This site on a bacterial universal stress protein poses a mixed chemical problem: a binder must cover aromatic and aliphatic side chains spread over helices and strands while accommodating the charged groups and exposed backbone among them. Every effect on binding described here, like every structure, is computed rather than measured.

Target sequence: MFQRILVALDNSETSQHIFEEALSIAKLSHARLMLLHVLSDLEIGYSNVKNLDEHLDRWEEYSKKGLELLQTRQNIATYTGINTGFTQIPGSAPSTICKFAKSWKADLIIVGHQKMSPLKELARGSVSNYVMHYAPCSVLTIQTT

Starting antibody Fv: VH: QVQLQESGPGLVKPSETLSLTCTVSGFSNSIYNLHWVRQAPGKGLEWLGVIFHSRTALYNTPFTSRLTISVDTSKNQFSLKLSSVTAADTAVYYCARGTMKQNIHWGQGTLVTVSS VL: EIVLTQSPDFQSVTPKEKVTITCRASQSVIIFLHWYQQKPDQSPKLLIKHVSRLESGIPSRFSGSGSGTDFTLTINSLEAEDAATYYCQQNLEFPSTFGQGTKLEIK

Modelled complex:
Amino acid sequence: MFQRILVALDNSETSQHIFEEALSIAKLSHARLMLLHVLSDLEIGYSNVKNLDEHLDRWEEYSKKGLELLQTRQNIATYTGINTGFTQIPGSAPSTICKFAKSWKADLIIVGHQKMSPLKELARGSVSNYVMHYAPCSVLTIQTT
Amino acid sequence: QVQLQESGPGLVKPSETLSLTCTVSGFSNSIYNLHWVRQAPGKGLEWLGVIFHSRTALYNTPFTSRLTISVDTSKNQFSLKLSSVTAADTAVYYCARGTMKQNIHWGQGTLVTVSS
Amino acid sequence: EIVLTQSPDFQSVTPKEKVTITCRASQSVIIFLHWYQQKPDQSPKLLIKHVSRLESGIPSRFSGSGSGTDFTLTINSLEAEDAATYYCQQNLEFPSTFGQGTKLEIK
């Protein structure tokens, strides 16, 4: 049974569903839970900003929101009796998830999977596909609509 | 005002473990990361690793088998242990603290010499 | 890992002159590029964060520019106290990396 579960989350509403599923699995397994937010440039909408100061402001705002969500989710998980930590790391989401999982010695990684066209996958890369190929442990993907 | 102080022995014998402590004073309510950086005499800066608020560490690739970064939250102290040292590990060792975005506060550094 | 290459490695400069130091990244670091000054026997001192944001207490003669892979630190009217080694650093991704350094000497 899994004992160290890493779940990758962002600021989206679909991440709330992913968190809730991860929490249920951690509860059934009596596992330790780690909430990871990889703060990537794709989440900030880099192409939509006009200048450096605006880009930094959006990055800081998104980072702050992510930390607040992580803290709230940790509080919820701890209240239900689950040993839970959180970490926010800037970087490329797929590779950072795998590097952190190895360092934290995760035995399960939970990520979302969003269907997208093959062309869109080439342009953005699929986090779940990368993680399934390179993860140091078992991977659970949660389908998002 | 955050202050960092590195401490540890100035001399370590080859093949032994280098052990350093970084004590953080001056309270901050911000979530922060603590980094270790070293500088060999006459050389540039080399990032060793970071420990996150979650107490999980990430290490620079050459050090993954030899380096351990840890924290004692009751004492607000961070530790670095580097095993199997050689003369190449002679350096000034810095701890640095900041937000995820940047390293804002640096310690004064402590020289560690690896010699017989 | 992202390699940062500074140019020049060493420069001897006259007071009051304009000095430029370049930092080139092996891949884009977007805006997550910072500049440090280090004087002998001192710890590094943050000068500029996120390419161009001057850290508090740093003289306005220092400025930074660039984006993506190419960045520049400029000292507009060099003073004797600016003799130091200068480093660029990226923290877009781990491992965080530094340029090899640029040593400025005053003539």

The prefixes H: and L: mark the binder's heavy and light chains, each numbered sequentially; target residues have no prefix. Each design is made from, and ranked against, the incumbent, the best variant so far.

## Design 1

Does mutating H:serine 54 to arginine and H:lysine 101 to glycine reduce affinity for the target?

Yes, predicted affinity falls sharply. In the incumbent, H:Ser54 in CDR-H2 rests against Met34 and hydrogen-bonds to Thr87, while H:Lys101 in CDR-H3 touches Glu60. The variant cannot be placed reliably, so crowding by arginine is only a possible cause.

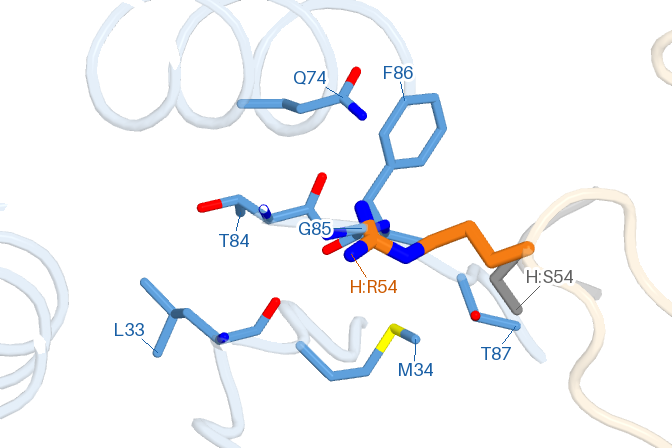
H:serine 54 to arginine, overlaid on the earlier pose near Met34 and Thr87, with the old side chain gray, the new orange and target residues blue. Dashes in these pictures mark polar contacts in a single prediction; the discussion ignores those that don't recur across predictions.

## Design 2

How does mutating H:serine 54 to tyrosine and L:phenylalanine 32 to tyrosine affect the bound state?

The modelled bound state is destabilised. H:Tyr54 hydrogen-bonds to Thr87 and the Gln88 backbone, and L:Tyr32 in CDR-L1 keeps Trp59 while bonding to Asp41. However, the Met34 contact disappears, as do neighbouring CDR-H2 contacts with Phe86, Thr87 and Ser103. The new bonds apparently cannot repay that disturbance.

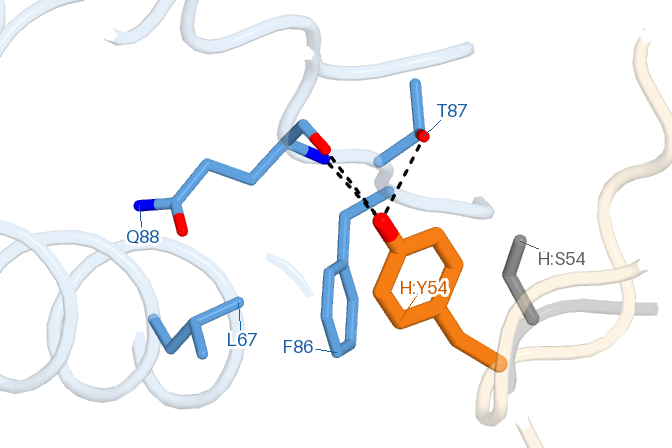
H:serine 54 to tyrosine near Phe86, Thr87 and Gln88, with the old binder overlaid on the new pose.

## Design 3

Would mutating H:serine 54 to threonine and L:arginine 53 to glycine disrupt binding?

Yes, predicted binding is severely disrupted, and no dependable structure emerges. Glycine removes a CDR-L2 side chain that forms a salt bridge with Asp53 and lies against Leu56. Threonine keeps a hydroxyl but adds a methyl group beside the target's strands. Either could be responsible.

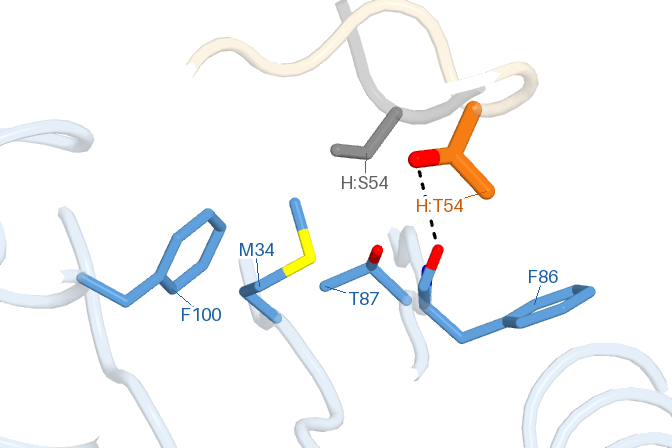
H:serine 54 to threonine, with Met34, Phe86 and Thr87.

## Design 4

Does mutating H:asparagine 103 to phenylalanine and L:serine 52 to arginine improve binding?

Yes, predicted binding improves greatly, and both mutations are carried forward. L:Ser52 only grazes Leu52, whereas L:Arg52 lies against it and forms a salt bridge with Asp53. A long side chain with a positive tip plausibly suits this hydrophobic and acidic pair. Neither residue at H:103 makes a lasting target contact, though an indirect contribution remains possible.

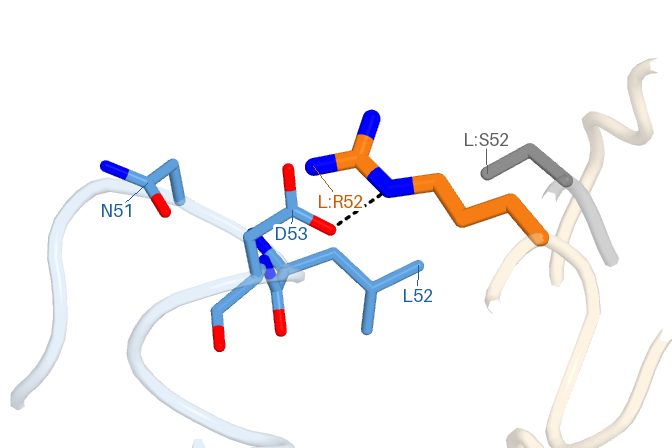
L:serine 52 to arginine, with Leu52 and Asp53.

## Design 5

Does mutating L:isoleucine 31 and L:phenylalanine 32 to threonine give stronger binding than the incumbent's?

No, computed binding roughly matches the incumbent, which stays. L:31 trades Leu56 for Leu52, and L:32 gives up Trp59 and Gly91 for a hydrogen bond to Asp41. H:Lys101 gains contact with Trp59 and a salt bridge to Asp41, perhaps offsetting the lost ring.

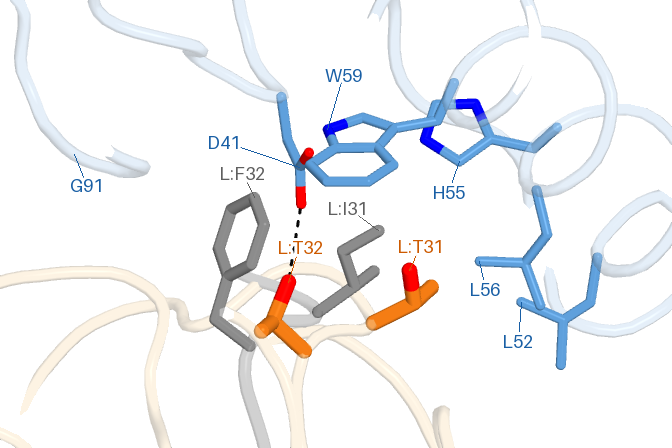
L:isoleucine 31 and L:phenylalanine 32 to threonine, with Asp41, Leu52, Leu56 and Trp59.

## Design 6

With H:threonine 56 to isoleucine and L:arginine 52 to methionine, does the variant retain, exceed or fall short of the incumbent's binding?

It is predicted to retain it, and neither mutation is kept. H:Ile56 holds Phe100 and Trp104 but loses Ser103. L:Met52 still reaches Leu52 and Asp53 without a salt bridge, suggesting that reach matters here as well as charge.

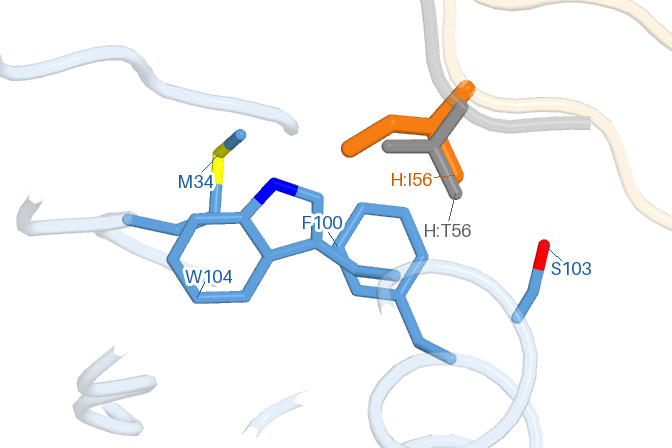
H:threonine 56 to isoleucine, with Phe100, Ser103 and Trp104.

## Design 7

Does mutating L:phenylalanine 32 to leucine and L:arginine 52 to serine reduce affinity?

Yes, predicted affinity drops. L:Leu32 keeps Trp59 but loses Gly91, while L:Ser52 forfeits the salt bridge and merely brushes Leu52 and Asp53. Since design 5 tolerates losing the ring, serine is the likelier cause.

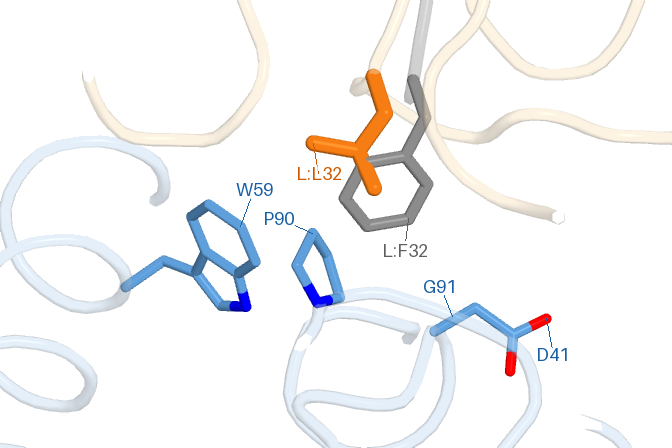
L:phenylalanine 32 to leucine, with Trp59 and Gly91.

## Design 8

How would you characterise the impact of H:threonine 56 to valine and H:alanine 57 to glutamine on the bound state?

The modelled bound state is stabilised, making this the incumbent. The contacts do not explain why: H:56 still meets Phe100, Ser103 and Trp104, and the H:57 backbone still bonds to Ser103. Valine's methyl group may suit the aromatic patch better than threonine's hydroxyl.

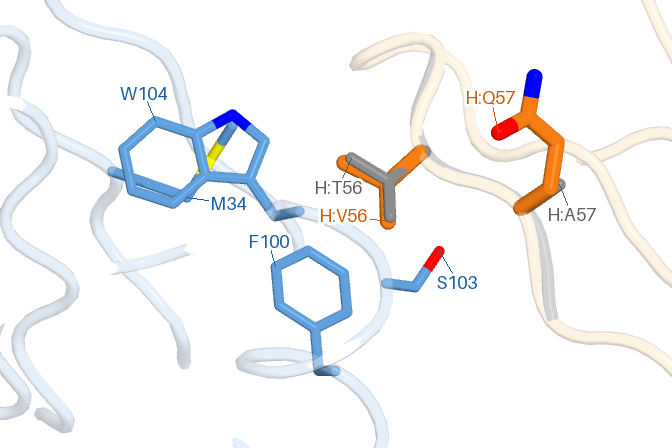
H:threonine 56 to valine and H:alanine 57 to glutamine, with Phe100, Ser103 and Trp104.

## Design 9

Would mutating H:leucine 58 to asparagine and H:methionine 100 to valine disrupt binding?

Yes, predicted binding suffers badly. In the incumbent, H:Leu58 leans on Lys99 and H:Met100 on Trp59. Making one polar and the other shorter may weaken both contacts, but there is no trustworthy pose to confirm it.

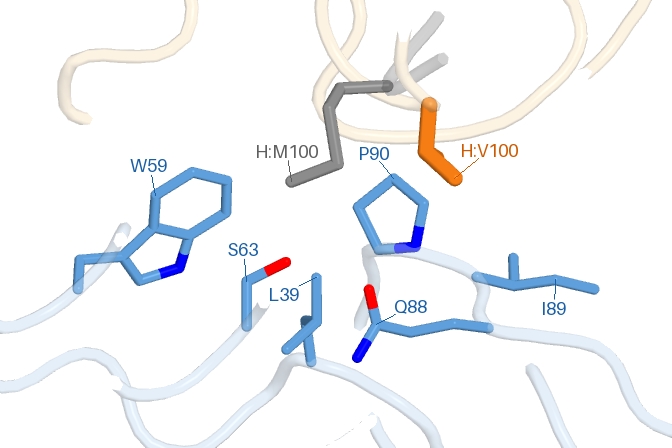
H:methionine 100 to valine, with Leu39, Trp59 and Pro90.

## Design 10

Does mutating H:valine 56 to glutamate and L:arginine 52 to asparagine improve binding?

No, computed binding is much worse. H:Glu56 leaves Phe100 and Ser103 for salt bridges with Arg4 and Arg32, and H:Ser54 loses Met34 and Thr87. L:Asn52 lets go of Leu52 and Asp53. The new charge pairs seem a poor exchange for these losses.

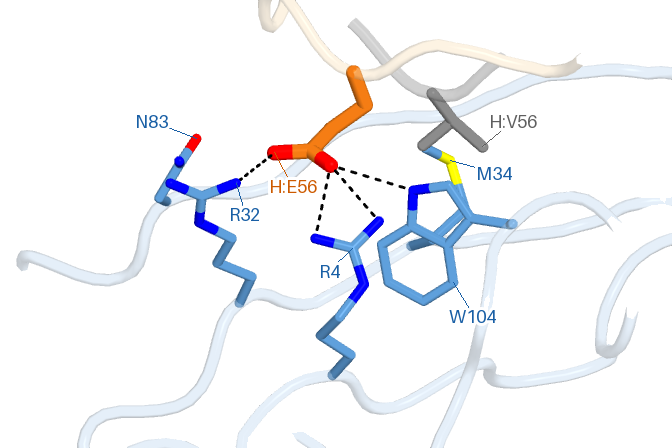
H:valine 56 to glutamate near Arg4, Arg32 and Trp104, with the old binder overlaid on the new pose.

## Design 11

Does mutating H:glutamine 57 to alanine and L:valine 51 to phenylalanine bring stronger binding?

No, predicted binding is about equal, so the incumbent stays. The H:57 backbone still bonds to Ser103, and L:Phe51 touches Leu52 as valine does. This hints that H:Val56 drives the gain in design 8.

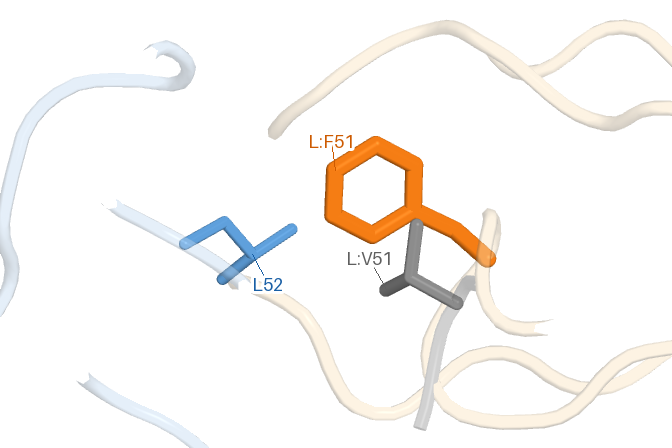
L:valine 51 to phenylalanine, with Leu52.

## Design 12

With H:glutamine 57 to proline and L:isoleucine 30 to threonine, does binding match, exceed or fall short of the incumbent's?

It is predicted to exceed it, and both mutations are kept. H:Pro57 preserves the backbone bond to Ser103 and may stiffen CDR-H2. L:Thr30 loses Tyr46 but stays beside Asp41, which may prefer a polar neighbour. Neither mutation can be credited alone.

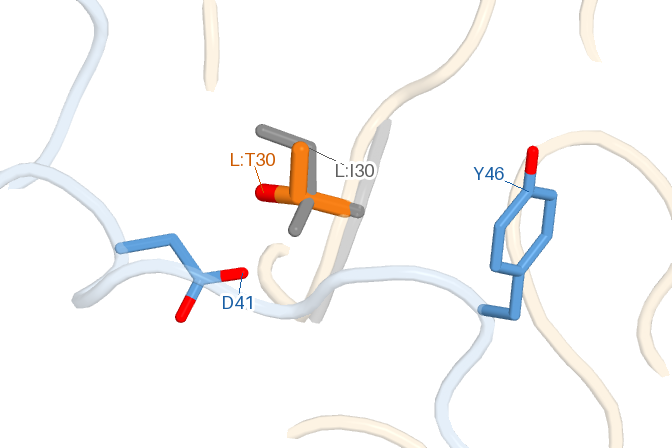
L:isoleucine 30 to threonine, with Asp41 and Tyr46.

## Design 13

Does mutating L:phenylalanine 32 to methionine and L:arginine 52 to glutamine reduce affinity?

No, predicted affinity is essentially unchanged, and the incumbent stands. L:Met32 keeps Trp59 and Pro90 but loses Ser40 and Gly91. L:Gln52 still covers Leu52 and replaces the Asp53 salt bridge with a hydrogen bond, apparently an adequate substitute.

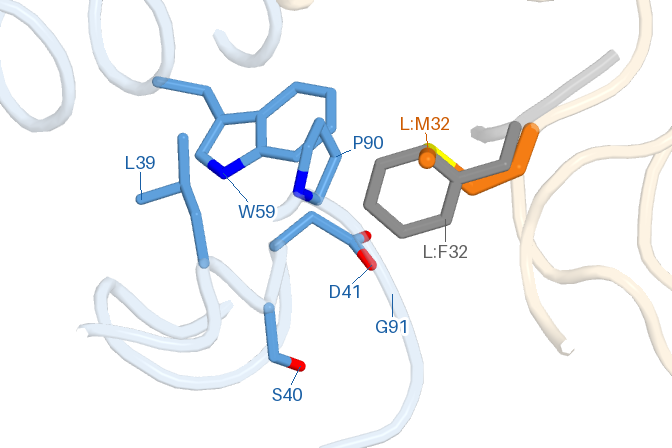
L:phenylalanine 32 to methionine, with Ser40, Trp59, Pro90 and Gly91.

## Design 14

What does mutating H:valine 56 to serine and L:arginine 52 to glutamine do to the bound state?

The modelled bound state is destabilised. L:Gln52 makes the same contacts as in design 13, so suspicion falls on H:Ser56. This small polar residue keeps Trp104 but loses Phe100 and Ser103, while H:Phe52 and H:Ser54 lose their hold on Thr87.

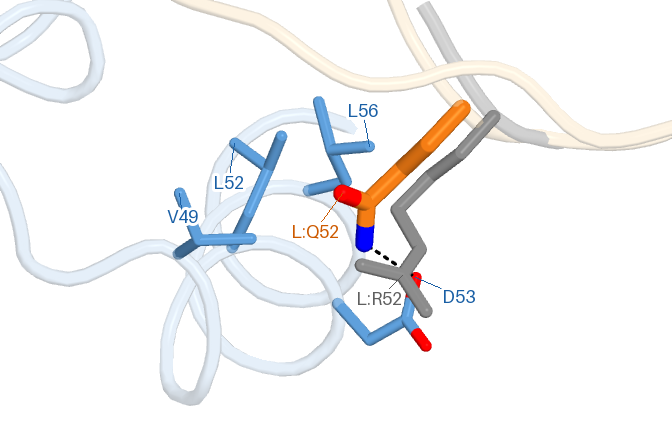
L:arginine 52 to glutamine, with Leu52 and Asp53.

## Design 15

Would mutating H:leucine 58 to isoleucine and L:leucine 92 to lysine disrupt binding?

No, predicted binding looks undisturbed, and the incumbent remains. H:58 shifts from Lys99 to Phe100. L:Lys92 in CDR-L3 loses Gly91 but keeps a hydrogen bond with Ser92, probably because that bond joins the two backbones.

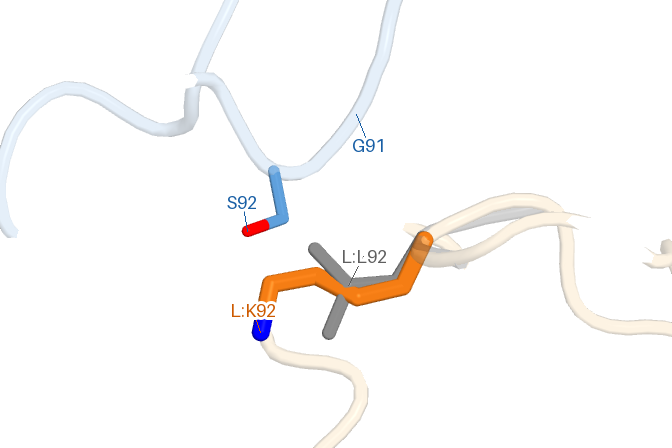
L:leucine 92 to lysine, with Gly91 and Ser92.

## What the target wants

Design 12 ranks best overall, with far better predicted binding than the start and a confidently modelled interface. It carries H:Val56, H:Pro57, H:Phe103, L:Thr30 and L:Arg52.

Its sequence: VH: QVQLQESGPGLVKPSETLSLTCTVSGFSNSIYNLHWVRQAPGKGLEWLGVIFHSRVPLYNTPFTSRLTISVDTSKNQFSLKLSSVTAADTAVYYCARGTMKQFIHWGQGTLVTVSS VL: EIVLTQSPDFQSVTPKEKVTITCRASQSVTIFLHWYQQKPDQSPKLLIKHVRRLESGIPSRFSGSGSGTDFTLTINSLEAEDAATYYCQQNLEFPSTFGQGTKLEIK

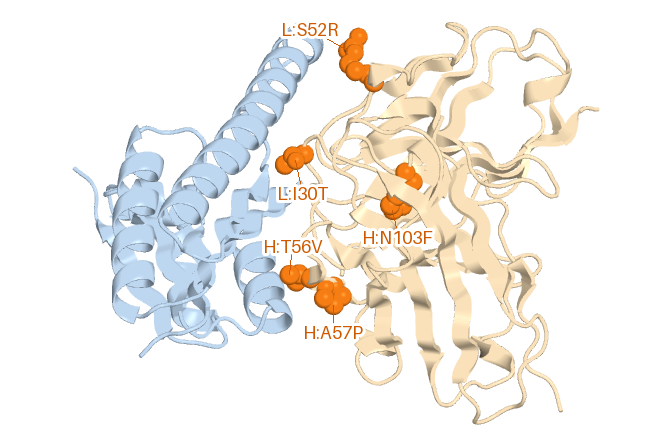
The final complex, with the target pale blue, the binder pale orange and side chains that differ from the start as orange spheres.

Because the mutations come in pairs, preferences at single positions are inferences. On the heavy chain, the predictions favor a small serine at H:54 against Met34 and Thr87, a branched hydrophobic residue at H:56 against Phe100 and Trp104, and a backbone bond from H:57 to Ser103, which proline preserves. H:Phe52, H:Leu58 and H:Met100 supply further nonpolar packing.

On the light chain, they favor arginine at L:53 for Asp53 and Asp57, and a side chain at L:52 long enough to reach Leu52 and Asp53: arginine, with methionine or glutamine tolerated. Threonine suits L:30, and L:32, beside Trp59, accepts several chemistries.

The predictions argue against enlarging H:54, placing serine or glutamate at H:56, putting short residues at L:52 or L:53, and combining a polar H:58 with a shorter H:100. New polar bonds appear to help little when they displace established packing.